# Side-chain changes in a minibinder against a GntR-family regulator

A methionine on an otherwise heavily charged helix marks this site on the target, a GntR-family DNA-binding transcriptional regulator from Roseobacteraceae. With a neighboring valine, it forms a nonpolar patch between arginines on one side and glutamates on the other.

Target sequence: MDKAENGGDQRRSMVAYEVLLEKILSGELLPGSIIQERRLTEEIGVSRTPVRDALLMLENEGLLVRREPRMLQVKHMDTREYFDNLHIRQILEPEAASLAAQRVATAEVEALEARIEALAASDEPERAEIRATDERLHEMIGLNSGNPQLWRIVQGLRLQTLVFDVKSLPERRQATFAEHLTILGALKARNSDAARDAMFSHLENVRKSIIDHLTGGGASGR

Starting 63-residue minibinder: MKLSLVELFKRLMRRVFRRFNGGSGDFEKFLSQFDFSDPDDQKFIKNIFKNPKMRKYAERLPD

Predicted starting complex, target first:
Amino acid sequence: MDKAENGGDQRRSMVAYEVLLEKILSGELLPGSIIQERRLTEEIGVSRTPVRDALLMLENEGLLVRREPRMLQVKHMDTREYFDNLHIRQILEPEAASLAAQRVATAEVEALEARIEALAASDEPERAEIRATDERLHEMIGLNSGNPQLWRIVQGLRLQTLVFDVKSLPERRQATFAEHLTILGALKARNSDAARDAMFSHLENVRKSIIDHLTGGGASGR
Amino acid sequence: MKLSLVELFKRLMRRVFRRFNGGSGDFEKFLSQFDFSDPDDQKFIKNIFKNPKMRKYAERLPD
């Protein structure tokens, strides 16, 4: 990690980046919305430089787009981009799961299993907690793949989906919990092939559910 | 039960650490980039958590 001579601004820009990313994830900043830099600076309570640096990082990652010289906007990922993105994820994430099966600590798997089982048993699980467990699963797999380059690529691909119209499909909630538990079970069993297959199947189910939503479903995405 | 601002910030910093370091390296060294006795860092931390949504988010992050 860096500790540059101007480390105060850089370290604060990393924090500002995470704060801004959470605003996108939570729906506080919707796809297509216009970035109001002064307002964000005031809300975060830091100087302009860390916020501008964080916005540049988000733009470079494709989460923000510059529509005009002074208009920065949250990207609105279209359907073709989403499925192109998902296709790459279906190649890479099953491999990450296969590798993680041989590396992840059993205690990490069991802790996440317990959290997901509690959510699945809850009558009204908190959306933020569901999201946190989803993020934790993919993070745990990527960080334990033994290949930092693989994790970096997968993390970027997953981040880009934050700006797609469909954030979640409530009808898929329990199926998603079951699919995550299947992945975790394969990891706990140290079964690389089962982990690969479970992750691929999960992503295929995600793909199919989005197709079904867009072709026969409601208008609930946006 | 209410977590201190320092505890909330440590959770947020662990998230930042994992994102930018791939989970490798020394988290305590990364965290030391902030000095919790420095008034400027204290102000930065306080301002982030003036937002109730940010406090709720950090409370849900793993240790």

All structures and binding effects here are computed, and it would take experiments to confirm them.

Initially, binder Val16, Phe20 and Phe30 surround that methionine, target Met14, while binder Phe9, Phe34 and Phe44 meet target Val15. Binder Asp41 pairs with target Arg11 and Arg12, and several binder arginines pair with glutamates. Each variant is built on and compared with the current lead, beginning with this design.

## p.Val16Met

The p.Val16Met change is computed to be strongly unfavorable. In the current lead, this valine in binder helix 1 rests against target Met14 and Glu18. The variant cannot be placed reliably, so its contacts are unknown, but a longer side chain may not fit here.

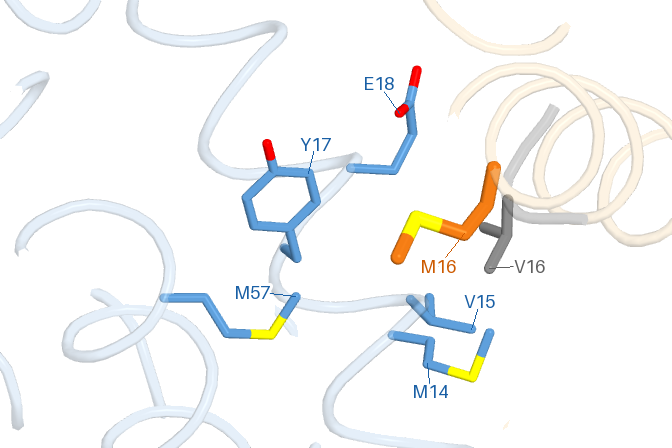
Binder p.Val16Met near target Met14, Tyr17 and Glu18, with the old side chain gray, the new one orange and target residues blue. In every panel, a dashed line is a polar contact in that particular model; the description keeps to bonds found in a majority of the models.

## p.Arg15Lys/p.Phe34Tyr

Together, p.Arg15Lys/p.Phe34Tyr is computed to be unfavorable. Binder Arg15 in helix 1 forms salt bridges to target Glu18 and Glu135, whereas lysine bridges only to Glu135. In the binder's loop, Tyr34 keeps target Arg11 but loses Arg12 and Val15. Lysine's narrower charged group or tyrosine's added hydroxyl could be responsible.

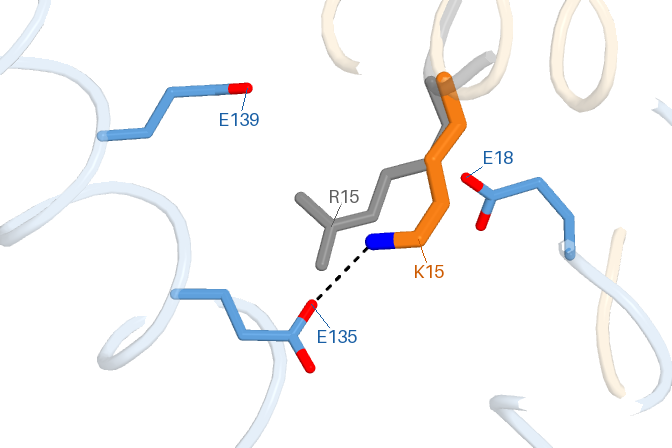
Binder p.Arg15Lys with target Glu18, Glu135 and Glu139.

## p.Asn21Phe/p.Ser37Asp/p.Asp41Glu/p.Arg60Lys

This combination is computed to be unfavorable. Binder Phe21 gains contact with target Met14, and loop position 37 still has no steady partner. In binder helix 3, the longer Glu41 keeps the salt bridge to target Arg11 but loses Arg12. In helix 4, Lys60 touches target Ala128 instead of pairing with Glu126. The lost charge pairs may outweigh the added packing.

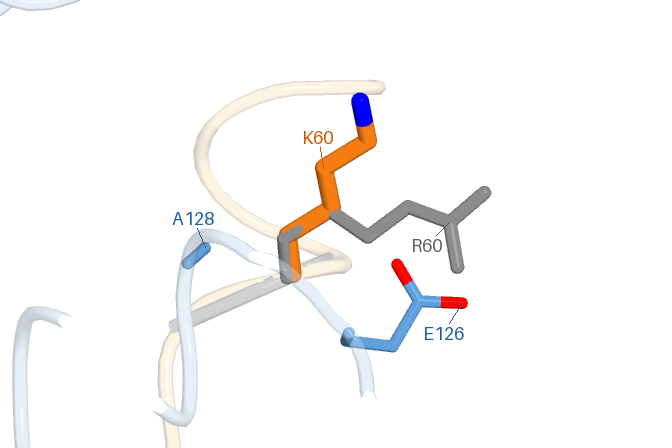
Binder p.Arg60Lys near target Glu126 and Ala128, with the old binder overlaid on the new pose.

## p.Leu12Ile/p.Arg19Asn/p.Phe30Met/p.Asn51Asp

These changes are computed to be strongly unfavorable. Beforehand, binder Leu12 touches target Glu18, binder Arg19 forms a salt bridge to it, and binder Phe30 covers target Met14. Loop residue Asn51 only grazes the target. No dependable model of the variant complex emerges, so losing the charge of Arg19 is just one possible cause.

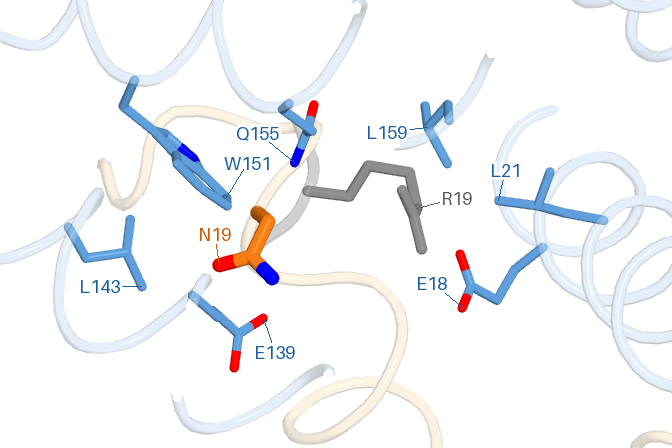
Binder p.Arg19Asn, overlaid on the earlier pose, near target Glu18, Leu21 and Gln155.

## p.Val16Ile/p.Phe30Ile

The double change p.Val16Ile/p.Phe30Ile is computed to be unfavorable. Binder Ile16 retains target Met14 and Glu18 and adds Val15, but Ile30 in binder helix 2 loses steady contact with the target. Aromatic rings pack well against methionine, so removing one from Met14 is a plausible cost, although crowding at binder position 16 could contribute.

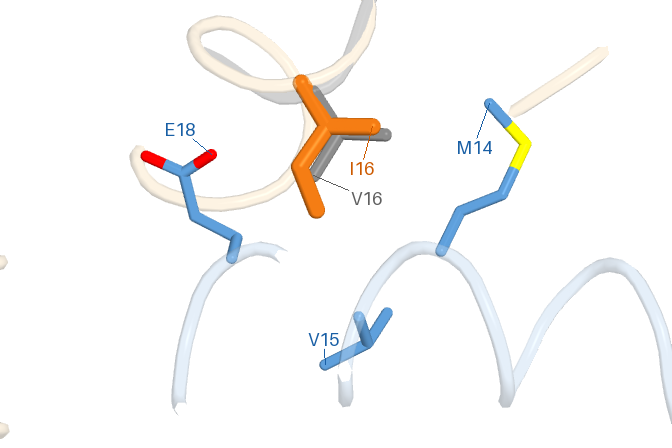
Binder p.Val16Ile beside target Met14, Val15 and Glu18.

## p.Phe34Trp/p.Arg60Lys

The p.Phe34Trp/p.Arg60Lys variant is computed to be favorable and becomes the current lead. Binder Trp34 lies against target Arg11 and Val15, giving up Arg12, while binder Lys60 preserves the salt bridge to target Glu126. Binder Met13 also reaches target Val15. The broad indole may cover this patch better than phenylalanine does, but neither change is tested alone.

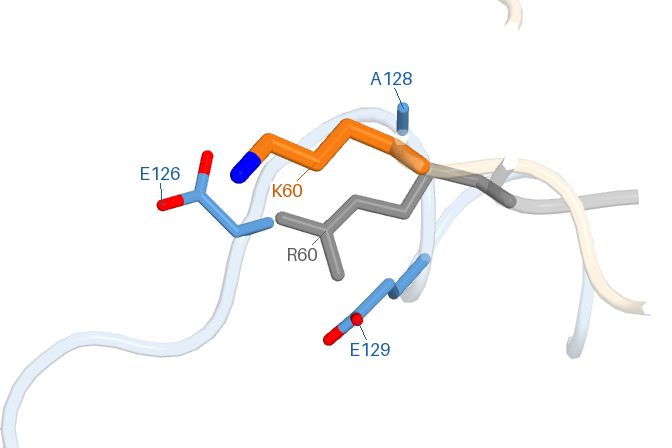
Binder p.Arg60Lys with target Glu126, Ala128 and Glu129.

## p.Ser4Glu

On its own, p.Ser4Glu is computed to be favorable, and it is carried forward. Neither residue makes steady contact with the target, so contacts do not explain the gain. Glutamate can suit the beginning of a helix, as here in binder helix 1, but that is conjecture.

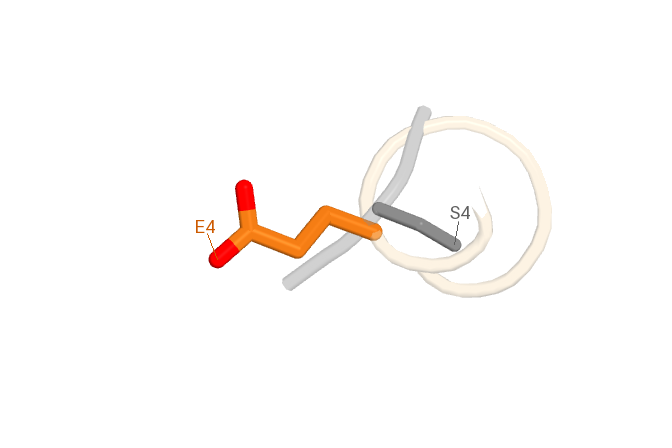
Binder p.Ser4Glu, with the old binder overlaid on the new pose and no target residue near enough to draw.

## p.Arg19Tyr/p.Tyr57Asn

This pair is computed to be strongly unfavorable. In the current lead, both binder residues engage target Glu18, Arg19 through a salt bridge and Tyr57 through a hydrogen bond from helix 4. The variant's placement is uncertain. Removing the charge and shortening the hydrogen-bond donor may leave that glutamate poorly partnered.

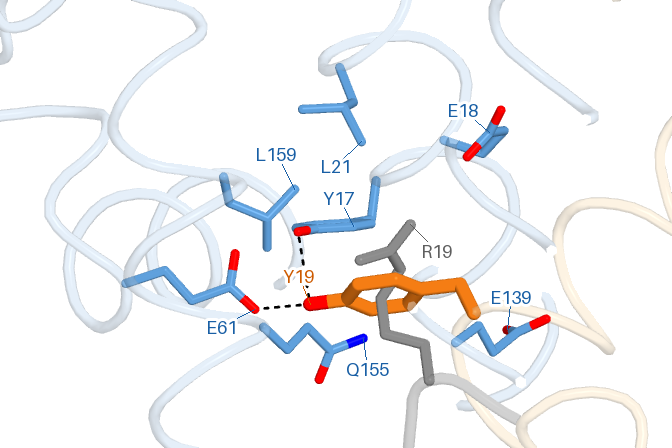
Binder p.Arg19Tyr near target Tyr17, Glu18, Leu21 and Gln155.

## p.Arg18Asn/p.Asn21Gln/p.Asn51Met/p.Lys60Arg

As a group, these changes are computed to be favorable, and all enter the current lead. Binder Arg18 sits close to the like charge of target Arg136. Asparagine removes that clash of charges, hydrogen-bonds to target Glu139, touches Leu143 and makes a backbone hydrogen bond with Trp151.

Where binder Asn51 only brushes the surface, Met51 settles against target Val19, Glu43 and Ile44, a largely nonpolar setting. Restored binder Arg60 keeps the links to target Arg115 and Glu126 and shifts its packing from Glu129 to Ala128 and Ala132. Binder position 21 still has no steady contact. Reduced repulsion and added packing are both plausible benefits, but their shares cannot be separated.

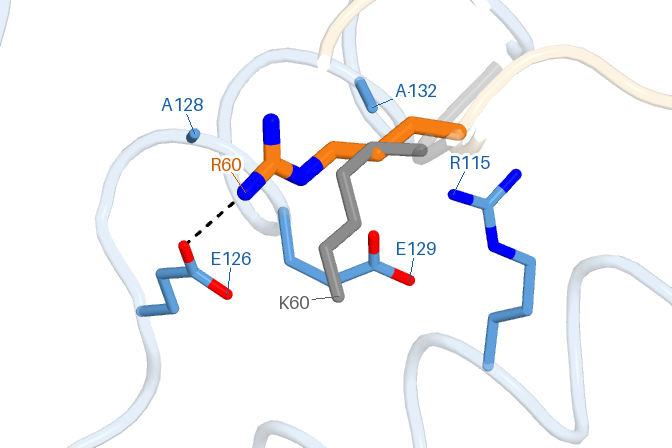
Binder p.Lys60Arg with target Arg115, Glu126, Ala128 and Ala132.

## p.Arg60Phe

The effect of p.Arg60Phe is computed to be roughly neutral, so arginine stays. Binder Phe60 gives up the salt bridge to target Glu126, but keeps the backbone hydrogen bond with Arg115 and lies against Glu126, Ala128 and Glu129. Binder Lys56 now pairs with target Glu126, which may compensate.

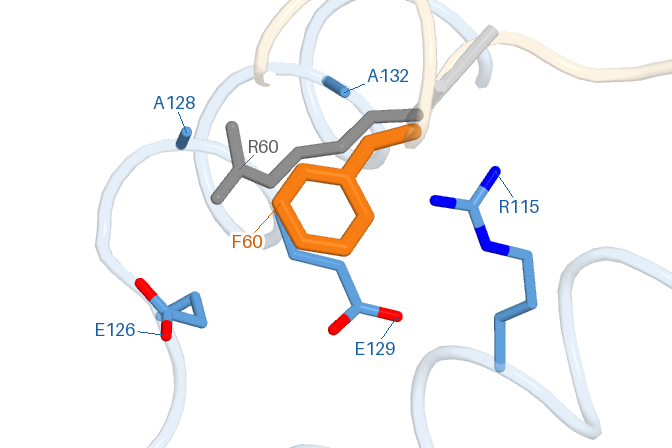
Binder p.Arg60Phe with target Arg115, Glu126, Ala128 and Glu129.

## p.Trp34Gln

In the binder's loop, p.Trp34Gln is computed to be strongly unfavorable. Glutamine still touches target Arg11 and adds a hydrogen bond to it, but both this position and binder Met13 lose target Val15. An extra polar contact apparently cannot replace the ring's nonpolar coverage.

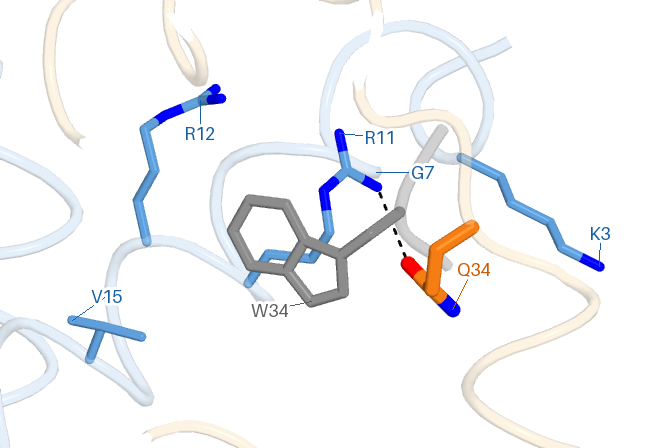
Binder p.Trp34Gln near target Arg11, Arg12 and Val15.

## p.Asp41Phe

The p.Asp41Phe variant is computed to be highly unfavorable. Binder Asp41 forms salt bridges with target Lys3, Arg11 and Arg12, whereas phenylalanine merely skims Arg12. The likely cost is removing the countercharge from this positive cluster.

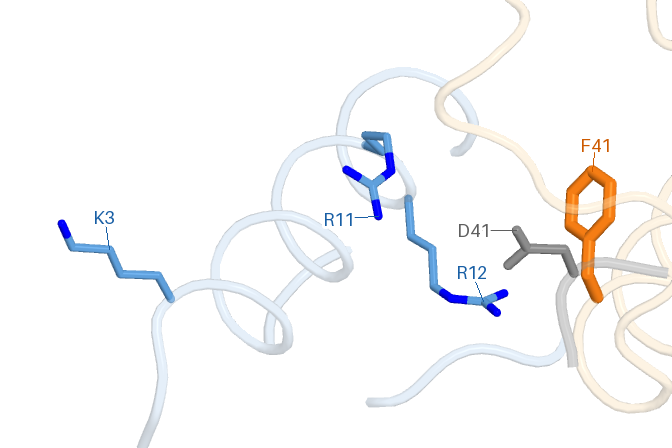
Binder p.Asp41Phe with target Lys3, Arg11 and Arg12.

## p.Val16Lys

In helix 1, p.Val16Lys is computed to be strongly unfavorable. Lysine keeps target Met14 and Glu18 and adds Tyr17, but forms no salt bridge with the glutamate. Meanwhile, binder Arg15 and Asn18 lose their polar bonds to target Glu139. Taken with the methionine and isoleucine variants, this suggests a space best suited to a compact nonpolar residue.

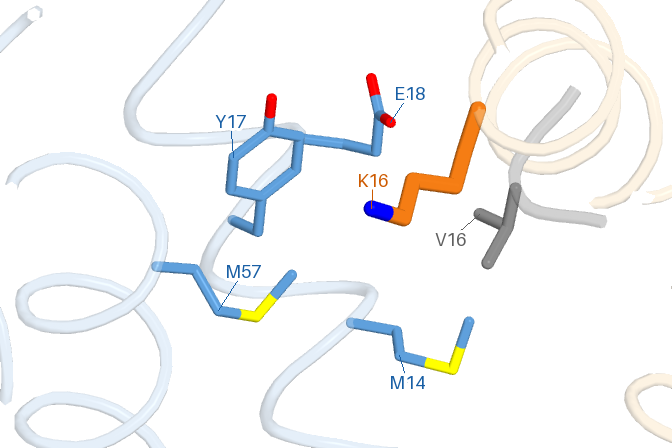
Binder p.Val16Lys among target Met14, Tyr17, Glu18 and Met57.

## p.Asn18Arg/p.Phe20Arg/p.Asp40Trp/p.Pro62Asp

This set is computed to be unfavorable. Binder Arg18, Arg20 and Asp62 gain salt bridges to target Glu139, Glu61 and Arg136, respectively, while binder position 40 stays marginal. However, Arg18 again approaches the positive target Arg136, and replacing binder Phe20 loses contact with target Met57. Repulsion and poorer nonpolar packing may outweigh the new pairs.

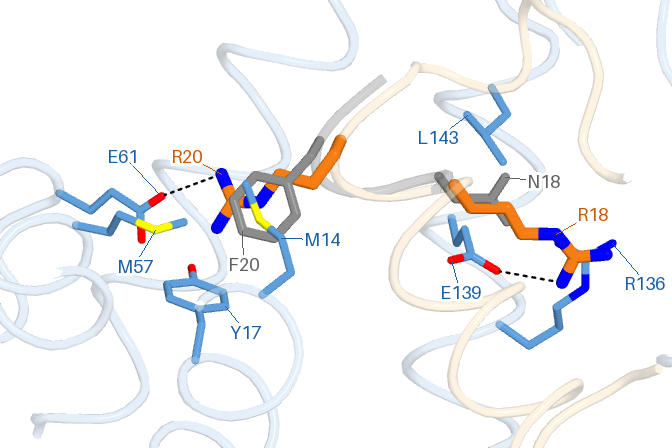
Binder p.Asn18Arg/p.Phe20Arg near target Met14, Met57, Glu61, Arg136 and Glu139.

## p.Leu12Trp

The single change p.Leu12Trp is computed to be highly unfavorable. Binder Leu12 in helix 1 hardly reaches the target, while tryptophan presses against target Val15, Glu18 and Val19. Yet binder Phe9 loses target Val15, binder Met51 loses target Ile44, and binder Tyr57 loses its hydrogen bond to target Glu18. The large ring seems to gain its contacts by displacing neighbors.

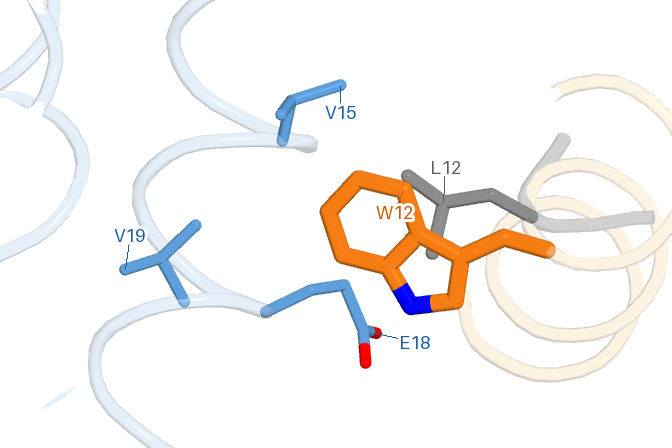
Binder p.Leu12Trp beside target Val15, Glu18 and Val19.

## p.Phe44Gln

In helix 3, p.Phe44Gln is computed to be strongly unfavorable. Binder Phe44 spans target Arg12, Val15 and Val46. Glutamine hydrogen-bonds to Arg12 and retains Val46, but loses Val15. As at binder position 34, trading aromatic coverage of that valine for a hydrogen bond appears costly.

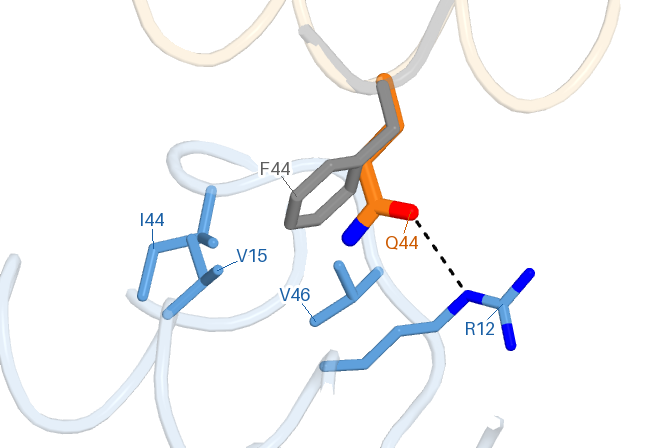
Binder p.Phe44Gln with target Arg12, Val15, Ile44 and Val46.

## The resulting design and the target's preferences

The best design carries p.Ser4Glu/p.Arg18Asn/p.Asn21Gln/p.Phe34Trp/p.Asn51Met, with position 60 back at its original arginine. It is computed to be far more favorable than the start, and its interface is predicted with confidence.

Final sequence: MKLELVELFKRLMRRVFNRFQGGSGDFEKFLSQWDFSDPDDQKFIKNIFKMPKMRKYAERLPD

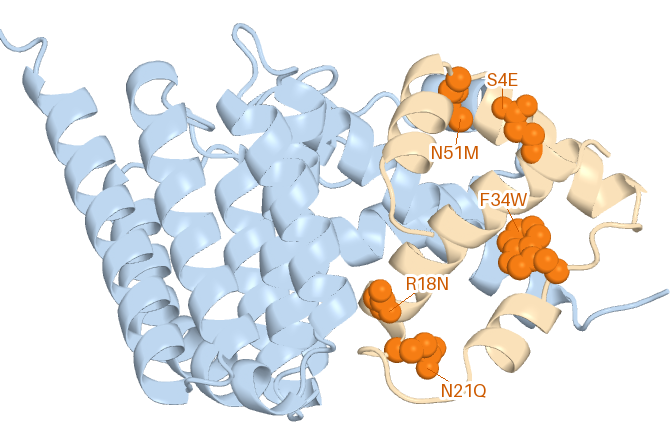
The final complex, with the target pale blue, the binder pale orange and side chains that differ from the start as orange spheres.

The predictions favor nonpolar coverage of target Met14 and Val15. On the binder, that means compact Val16 and aromatic residues at 34 and 44, all supported by single changes. Combined changes also point, less firmly, to Phe20, Phe30 and Met51.

Around this patch, the predictions favor matched polar groups: binder Asp41 facing target Lys3, Arg11 and Arg12, and probably binder Arg19 and Tyr57 at target Glu18, binder Arg15 at target Glu135 and Glu139, and a neutral binder residue 18 near target Arg136. Binder Glu4 is favored without an evident contact, and position 60 tolerates phenylalanine as well as arginine.

The models argue against long side chains at binder position 16, a bulky ring at 12, removing the charge at 41, and exchanging the rings over target Val15 for polar groups, even when these add hydrogen bonds.